Researcher: A methionine lies amid the loops that form this site on a bacterial low-complexity protein, and a 67-residue minibinder is modelled against it.

The target, possibly one domain of the protein, is: MILRQLVTFLLAITFYFSALPAQAATKYAPPLSFSNAQLSGQDFSGQTLPAAEFSNANLFETNFANANLRGAVMSASIMNKANLHAADLTYAMVDQANLTDADLSDAVLVESILLRSIFENTNIAGADFTDALLDGGQIRELCQIASGVNSQTGVSTRESLGCR

The starting binder is: MVKVFATLEEAEEFIKNFDRAYVFRALTGRYVVVYNDGDDSNESVYEIVSKVKKDRGEPVAVIDNSQ

A model of the two together, with the target as the first chain:
Amino acid sequence: MILRQLVTFLLAITFYFSALPAQAATKYAPPLSFSNAQLSGQDFSGQTLPAAEFSNANLFETNFANANLRGAVMSASIMNKANLHAADLTYAMVDQANLTDADLSDAVLVESILLRSIFENTNIAGADFTDALLDGGQIRELCQIASGVNSQTGVSTRESLGCR
Amino acid sequence: MVKVFATLEEAEEFIKNFDRAYVFRALTGRYVVVYNDGDDSNESVYEIVSKVKKDRGEPVAVIDNSQ
Repeated sequence: MILRQLVTFLLAITFYFSALPAQAATKYAPPLSFSNAQLSGQDFSGQTLPAAEFSNANLFETNFANANLRGAVMSASIMNKANLHAADLTYAMVDQANLTDADLSDAVLVESILLRSIFENTNIAGADFTDALLDGGQIRELCQIASGVNSQTGVSTRESLGCR
Repeated sequence: MVKVFATLEEAEEFIKNFDRAYVFRALTGRYVVVYNDGDDSNESVYEIVSKVKKDRGEPVAVIDNSQ
């Protein structure tokens, strides 16, 4: 209850902040840090969470479907079975994350950082990895299962990874 | 790699362990460190820094002892 109300409050403040002059910035809370938080099973679907911090967070089975996570910091997070369907992760730091069994279908990962993340059984159909930072081993693994076209960017998942 | 610290002092102390590391101020009031932990090439650190700069601007502390 408290965490969900706090997230809802912060989303309202974020929207409010974008509409106000600079002096009203003292009325805004900065993006929250959920570093080390236990957020398993939480529902953030459709929420606007730019630059939010989830480093080392437990995000097991967390729902981020259609969330705005631009510039979010999710380094070293546990995202096993998380739903990131159609999430916007542009510029997100998602290094060292566990995405085993996660749903990244149709996600936008443009210019994201994904080094050392685990993609075991991860659904990447239609994901857009354009300019994402991955190592050669990760790219080889992802290219074995890459398919589809991103519904938001129109980019093929295979093209975005540079698959042959 | 990326690691988050609560204070600049902690981040600055952490980066002393590396030949190349960068500290960025986050909107949360915390500090995001980009560093090479020995498994990454220096080119990877530069690529990470390039992407972070597009989003967060210039670093507030740097160690670059390469060369």

Modeller: That methionine is target M93. All the structures and binding changes here are computed predictions, with nothing measured in a laboratory. Each variant is compared with its parent, the best design up to that point.

Researcher: Binder M1, on the first strand, rests against target Q96, L115 and R116. Is complex formation favoured or disfavoured by M1N?

Modeller: Disfavoured in the prediction, so M1 stays. The variant has no reliable pose, but a short polar side chain probably cannot replace methionine's packing.

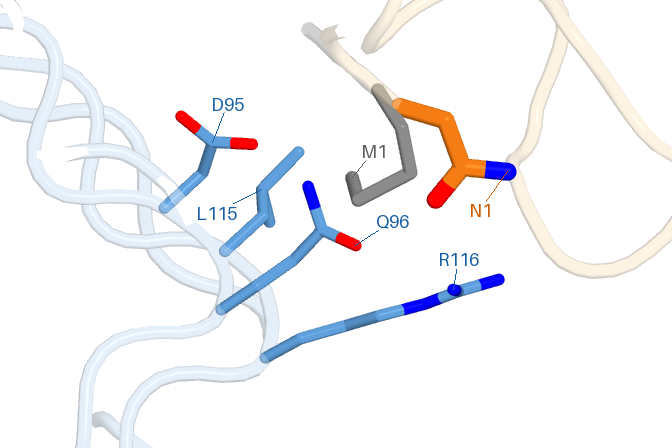
M1N is overlaid on the parent's pose near target D95, Q96, L115 and R116, with the old side chain gray, the new one orange and target residues blue. In every panel, a dashed line is a polar contact in that particular model; the text follows the consensus of the predictions, so the two can differ.

Researcher: Binder I48, in the second helix, meets target I113, L115 and L133. Does I48F favour binding or disfavour it?

Modeller: Neither, the prediction suggests, and I48 remains. Phenylalanine touches I113 and L133 but not L115, so this hydrophobic patch seems to tolerate the ring without rewarding it.

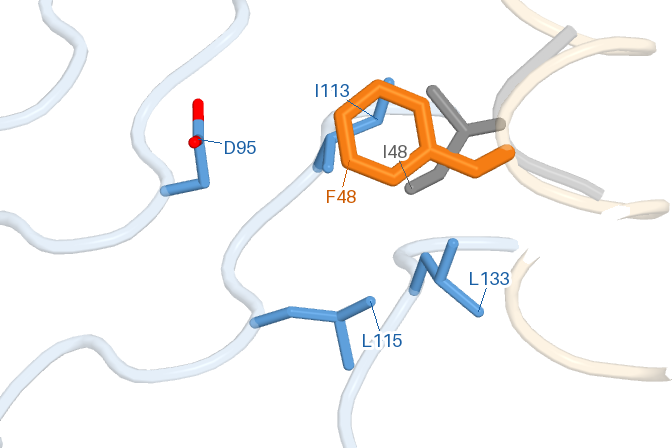
I48F is shown with target D95, I113, L115 and L133.

Researcher: Further along that helix, binder D55 lies against target Y91. Does D55S weaken the interaction?

Modeller: No, the modelled interaction is essentially unaffected, and the parent stands. Serine makes no lasting contact, while binder V4 picks up target S55. The aspartate may contribute little.

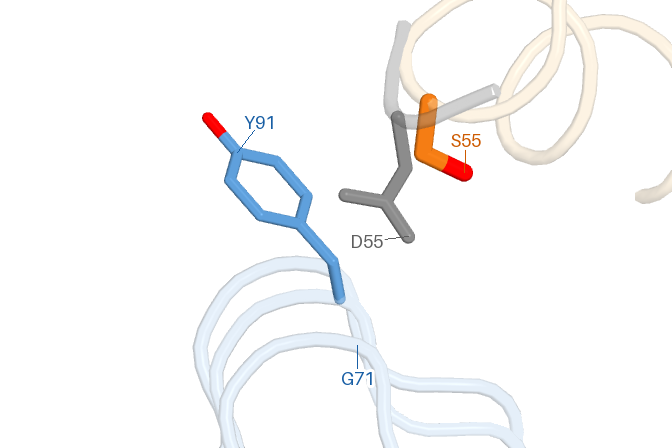
D55S is shown with target G71 and Y91.

Researcher: M1Y/S44V changes the methionine beside target Q96, L115 and R116, and a second-helix serine that grazes target L133. Does it make a better binder?

Modeller: No, a worse one by prediction, and neither mutation is kept. The pose is uncertain. Tyrosine may fit poorly where flexible methionine sat, but the two effects cannot be separated.

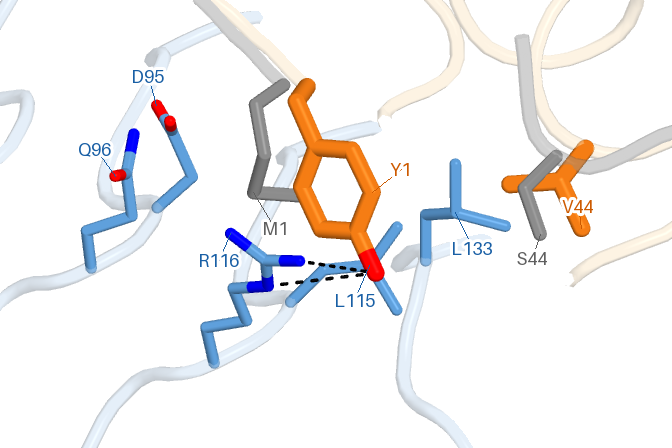
M1Y/S44V is shown with target D95, Q96, L115, R116 and L133.

Researcher: Binder V2 contacts target S75, M93 and D95, with backbone hydrogen bonds to D95 and Q96. Binder loop residue L27 touches target P31. Is V2H/L27W stronger or weaker than the parent?

Modeller: It is predicted to be weaker and is set aside. No dependable pose emerges. Polar histidine might suit M93 poorly, though the tryptophan could also be responsible.

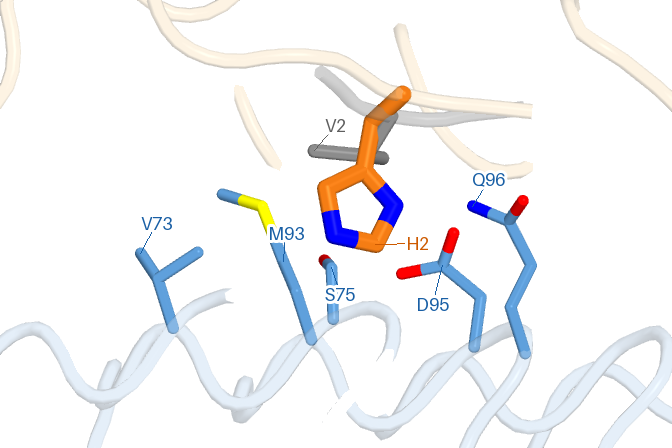
V2H is overlaid on the parent's pose near target V73, S75, M93, D95 and Q96.

Researcher: Is L27F alone, at that contact with target P31, harmful or helpful to the complex?

Modeller: Roughly neutral as computed, so L27 stays. The variant's placement is uncertain, leaving no contacts to explain the result.

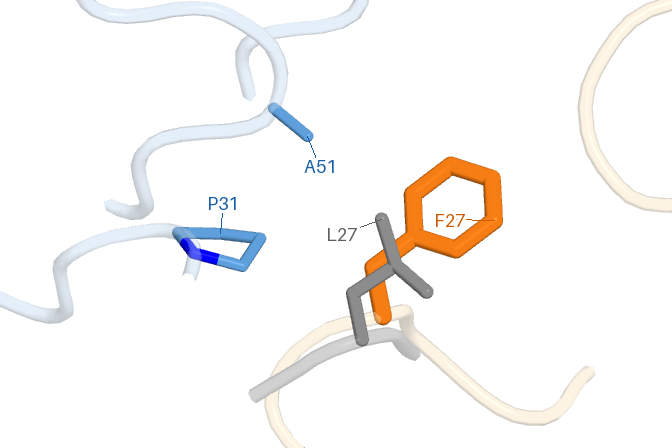
L27F is shown with target P31 and A51.

Researcher: Back on the first strand, is complex formation favoured by V2I, where valine meets target S75, M93 and D95?

Modeller: It is predicted to be favoured, and this variant becomes the parent. Isoleucine keeps those three neighbours, and its extra carbon may fill the space better, although the backbone hydrogen bonds are absent from this model. Binder M1 trades target L115 for D95, and binder V32 loses target M93.

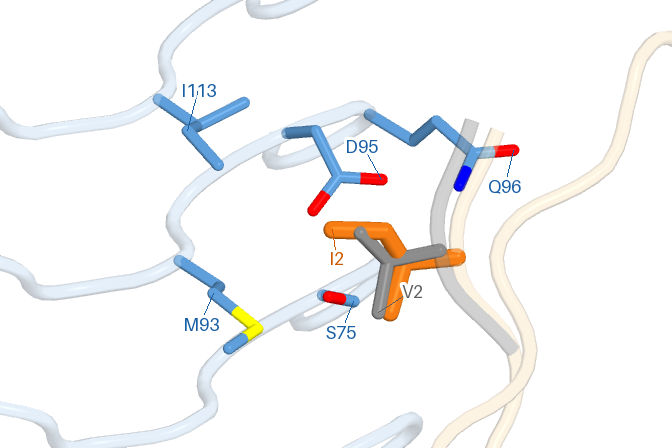
V2I is shown with target S75, M93, D95, Q96 and I113.

Researcher: Binder R30, on the third strand, lies against target E53 in a salt bridge. Does R30N favour binding or disfavour it?

Modeller: It favours predicted binding and is carried forward. Asparagine still touches E53, now with a hydrogen bond, and binder V32 regains target M93. A compact polar partner may fit here more easily than a long charged one.

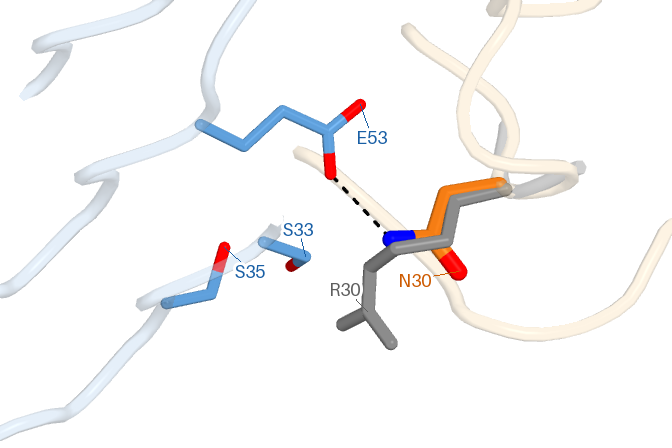
R30N is shown with target S33, S35 and E53.

Researcher: Binder R56, in the second helix, leans on target M93 and hydrogen-bonds to the backbone of target G71. Does R56T weaken the interaction?

Modeller: Yes, the predicted interaction is far weaker, so the parent is unchanged. No pose can be trusted, but threonine is probably too short to reach M93, and it is also less suited to a helix.

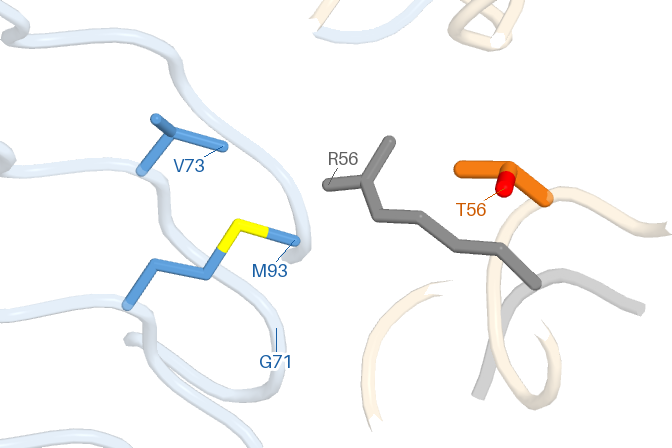
R56T is shown with target G71, V73 and M93.

Researcher: Binder N36, on the third strand, has no persistent target contact, while loop residue D40 forms a salt bridge with target R116. Does N36K/D40L make a better binder?

Modeller: Yes, a far better one in the prediction, and both mutations are kept. K36 makes no stable contact either, and L40 only brushes target L115 and R116. Binder N30 gains a hydrogen bond to target S33, while binder D55 slips from target Y91. These contacts do not explain so large a gain, and neither mutation can be credited alone.

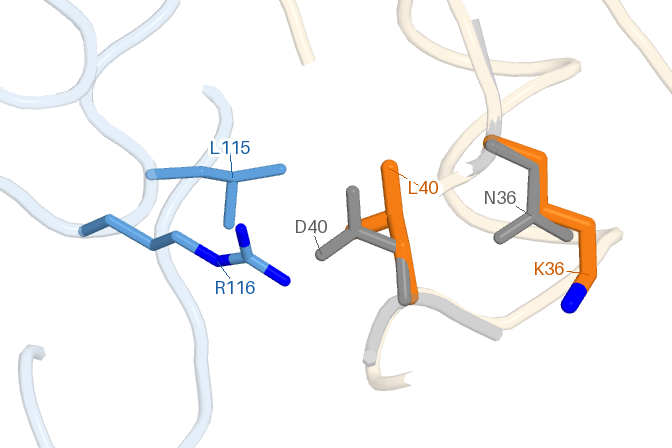
N36K/D40L is shown with target L115 and R116.

Researcher: Binder D55 now only skims target G71 and Y91. Is the D55L variant a stronger binder or a weaker one?

Modeller: Stronger as modelled, and it becomes the parent. Leucine settles against Y91. Since serine made no difference earlier, the gain probably reflects hydrophobic contact with the ring more than removal of the charge.

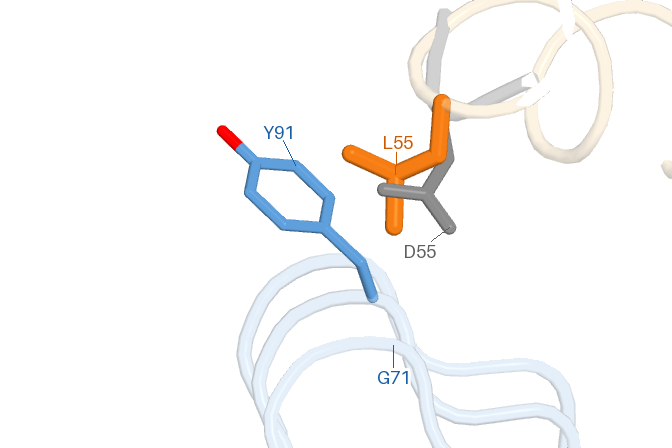
D55L is shown with target G71 and Y91.

Researcher: Binder I2 now contacts target S75, M93, D95 and I113, with a backbone hydrogen bond to Q96. Binder A26, on the second strand, hardly reaches target E53. Is I2L/A26F harmful or helpful?

Modeller: It is predicted to be very harmful and is dropped. L2 keeps M93, D95 and the hydrogen bond but loses S75 and I113. F26 meets target V73 and M93, while binder V32 and R56 both lose M93. Leucine's shape may fit less well, or the ring may displace its neighbours, or both.

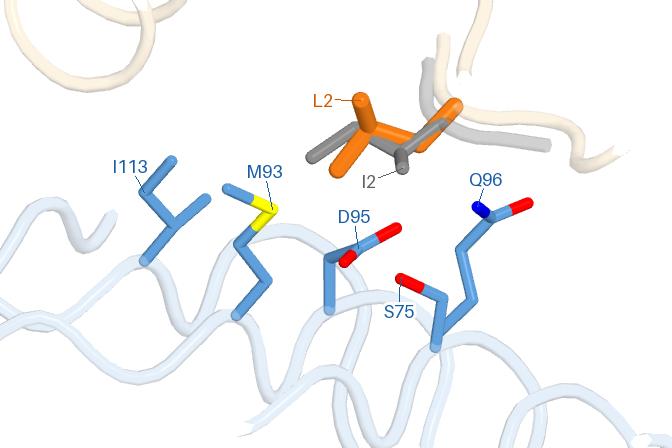
I2L is shown with target S75, M93, D95, Q96 and I113.

Researcher: In the second helix, binder Y46 has no regular target partner, and R56 still engages target G71 and M93. Is complex formation favoured or disfavoured by Y46D/R56Y?

Modeller: Favoured, according to the prediction, and both mutations join the parent. D46 stays clear of the target. Y56 lies on M93 without the G71 hydrogen bond, and binder L55 now reaches G71. Set beside the threonine result, this suggests that covering M93 matters more than that bond, though Y46D may share in the gain.

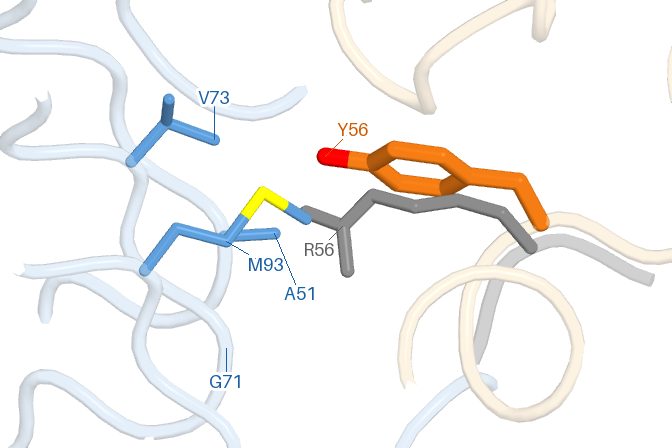
R56Y is shown with target A51, G71, V73 and M93.

Researcher: Binder V4, on the first strand, touches target S55. Does V4T favour binding or disfavour it?

Modeller: Neither, as computed, so V4 remains. Threonine keeps the contact and adds a hydrogen bond to S55, which may only repay the cost of taking its hydroxyl out of water.

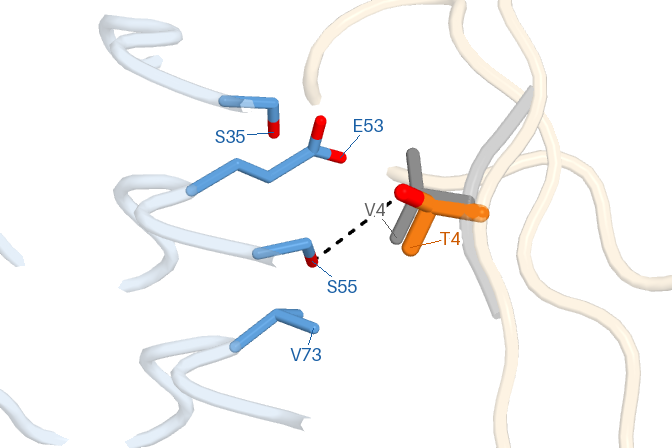
V4T is shown with target S35, E53, S55 and V73.

Researcher: Binder loop residue D37 forms a salt bridge with target R116. Does D37R weaken the interaction?

Modeller: Yes, it is expected to, and D37 is retained. Arginine hydrogen-bonds to target Q96 but puts a positive charge near R116, probably turning attraction into repulsion.

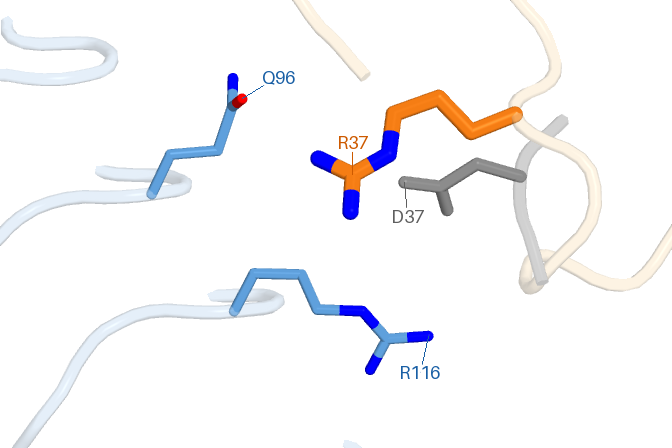
D37R is shown with target Q96 and R116.

Researcher: Binder M1 currently sits against target D95, Q96, L115 and R116. Is M1E harmful or helpful to the complex?

Modeller: Harmful in the prediction, so methionine stays. Glutamate forms a salt bridge with R116 and a hydrogen bond with Q96, but it loses L115 and brings negative charge close to D95. Those costs seem to outweigh the new bonds.

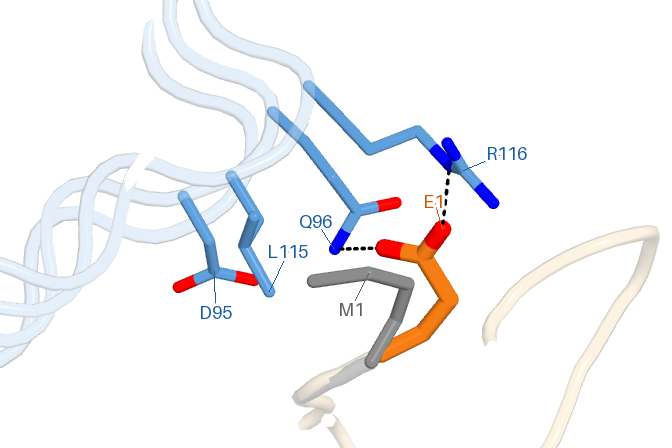
M1E is shown with target D95, Q96, L115 and R116.

Researcher: Which design comes out best overall?

Modeller: The one carrying V2I/R30N/N36K/D40L/Y46D/D55L/R56Y. It is predicted to bind far better than the start, and its interface is modelled with confidence.

Its sequence is: MIKVFATLEEAEEFIKNFDRAYVFRALTGNYVVVYKDGDLSNESVDEIVSKVKKLYGEPVAVIDNSQ

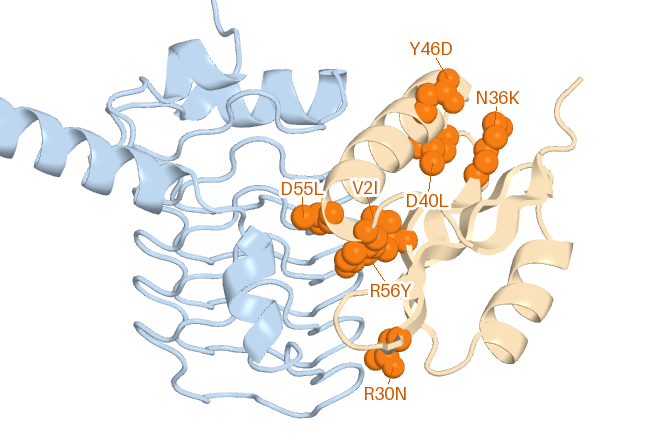
The whole final complex shows the target in pale blue and the binder in pale orange, with side chains that differ from the start as orange spheres.

Researcher: What does this target want from a binder?

Modeller: The predictions favour well-fitted hydrophobic cover for target M93, supplied by binder I2, V52 and a large residue such as Y56. They also favour methionine at binder position 1 against target L115 and R116, and leucine at 55 against target Y91. Binder I48 covers target I113 and L115, with no gain from an aromatic replacement.

Around that core, they favour a compact hydrogen-bonding residue at binder position 30 for target S33 and E53, and an acid at 37 for target R116. Binder K51 and K54 meet target E111, though neither is varied. N36K/D40L is strongly favoured as a pair, for unclear reasons.

They argue against asparagine or glutamate at binder position 1, a short side chain like threonine at 56, a positive charge at 37, and leucine at 2 combined with phenylalanine at 26. An added hydrogen bond or salt bridge is not enough to improve predicted binding, especially when it costs packing or brings like charges together.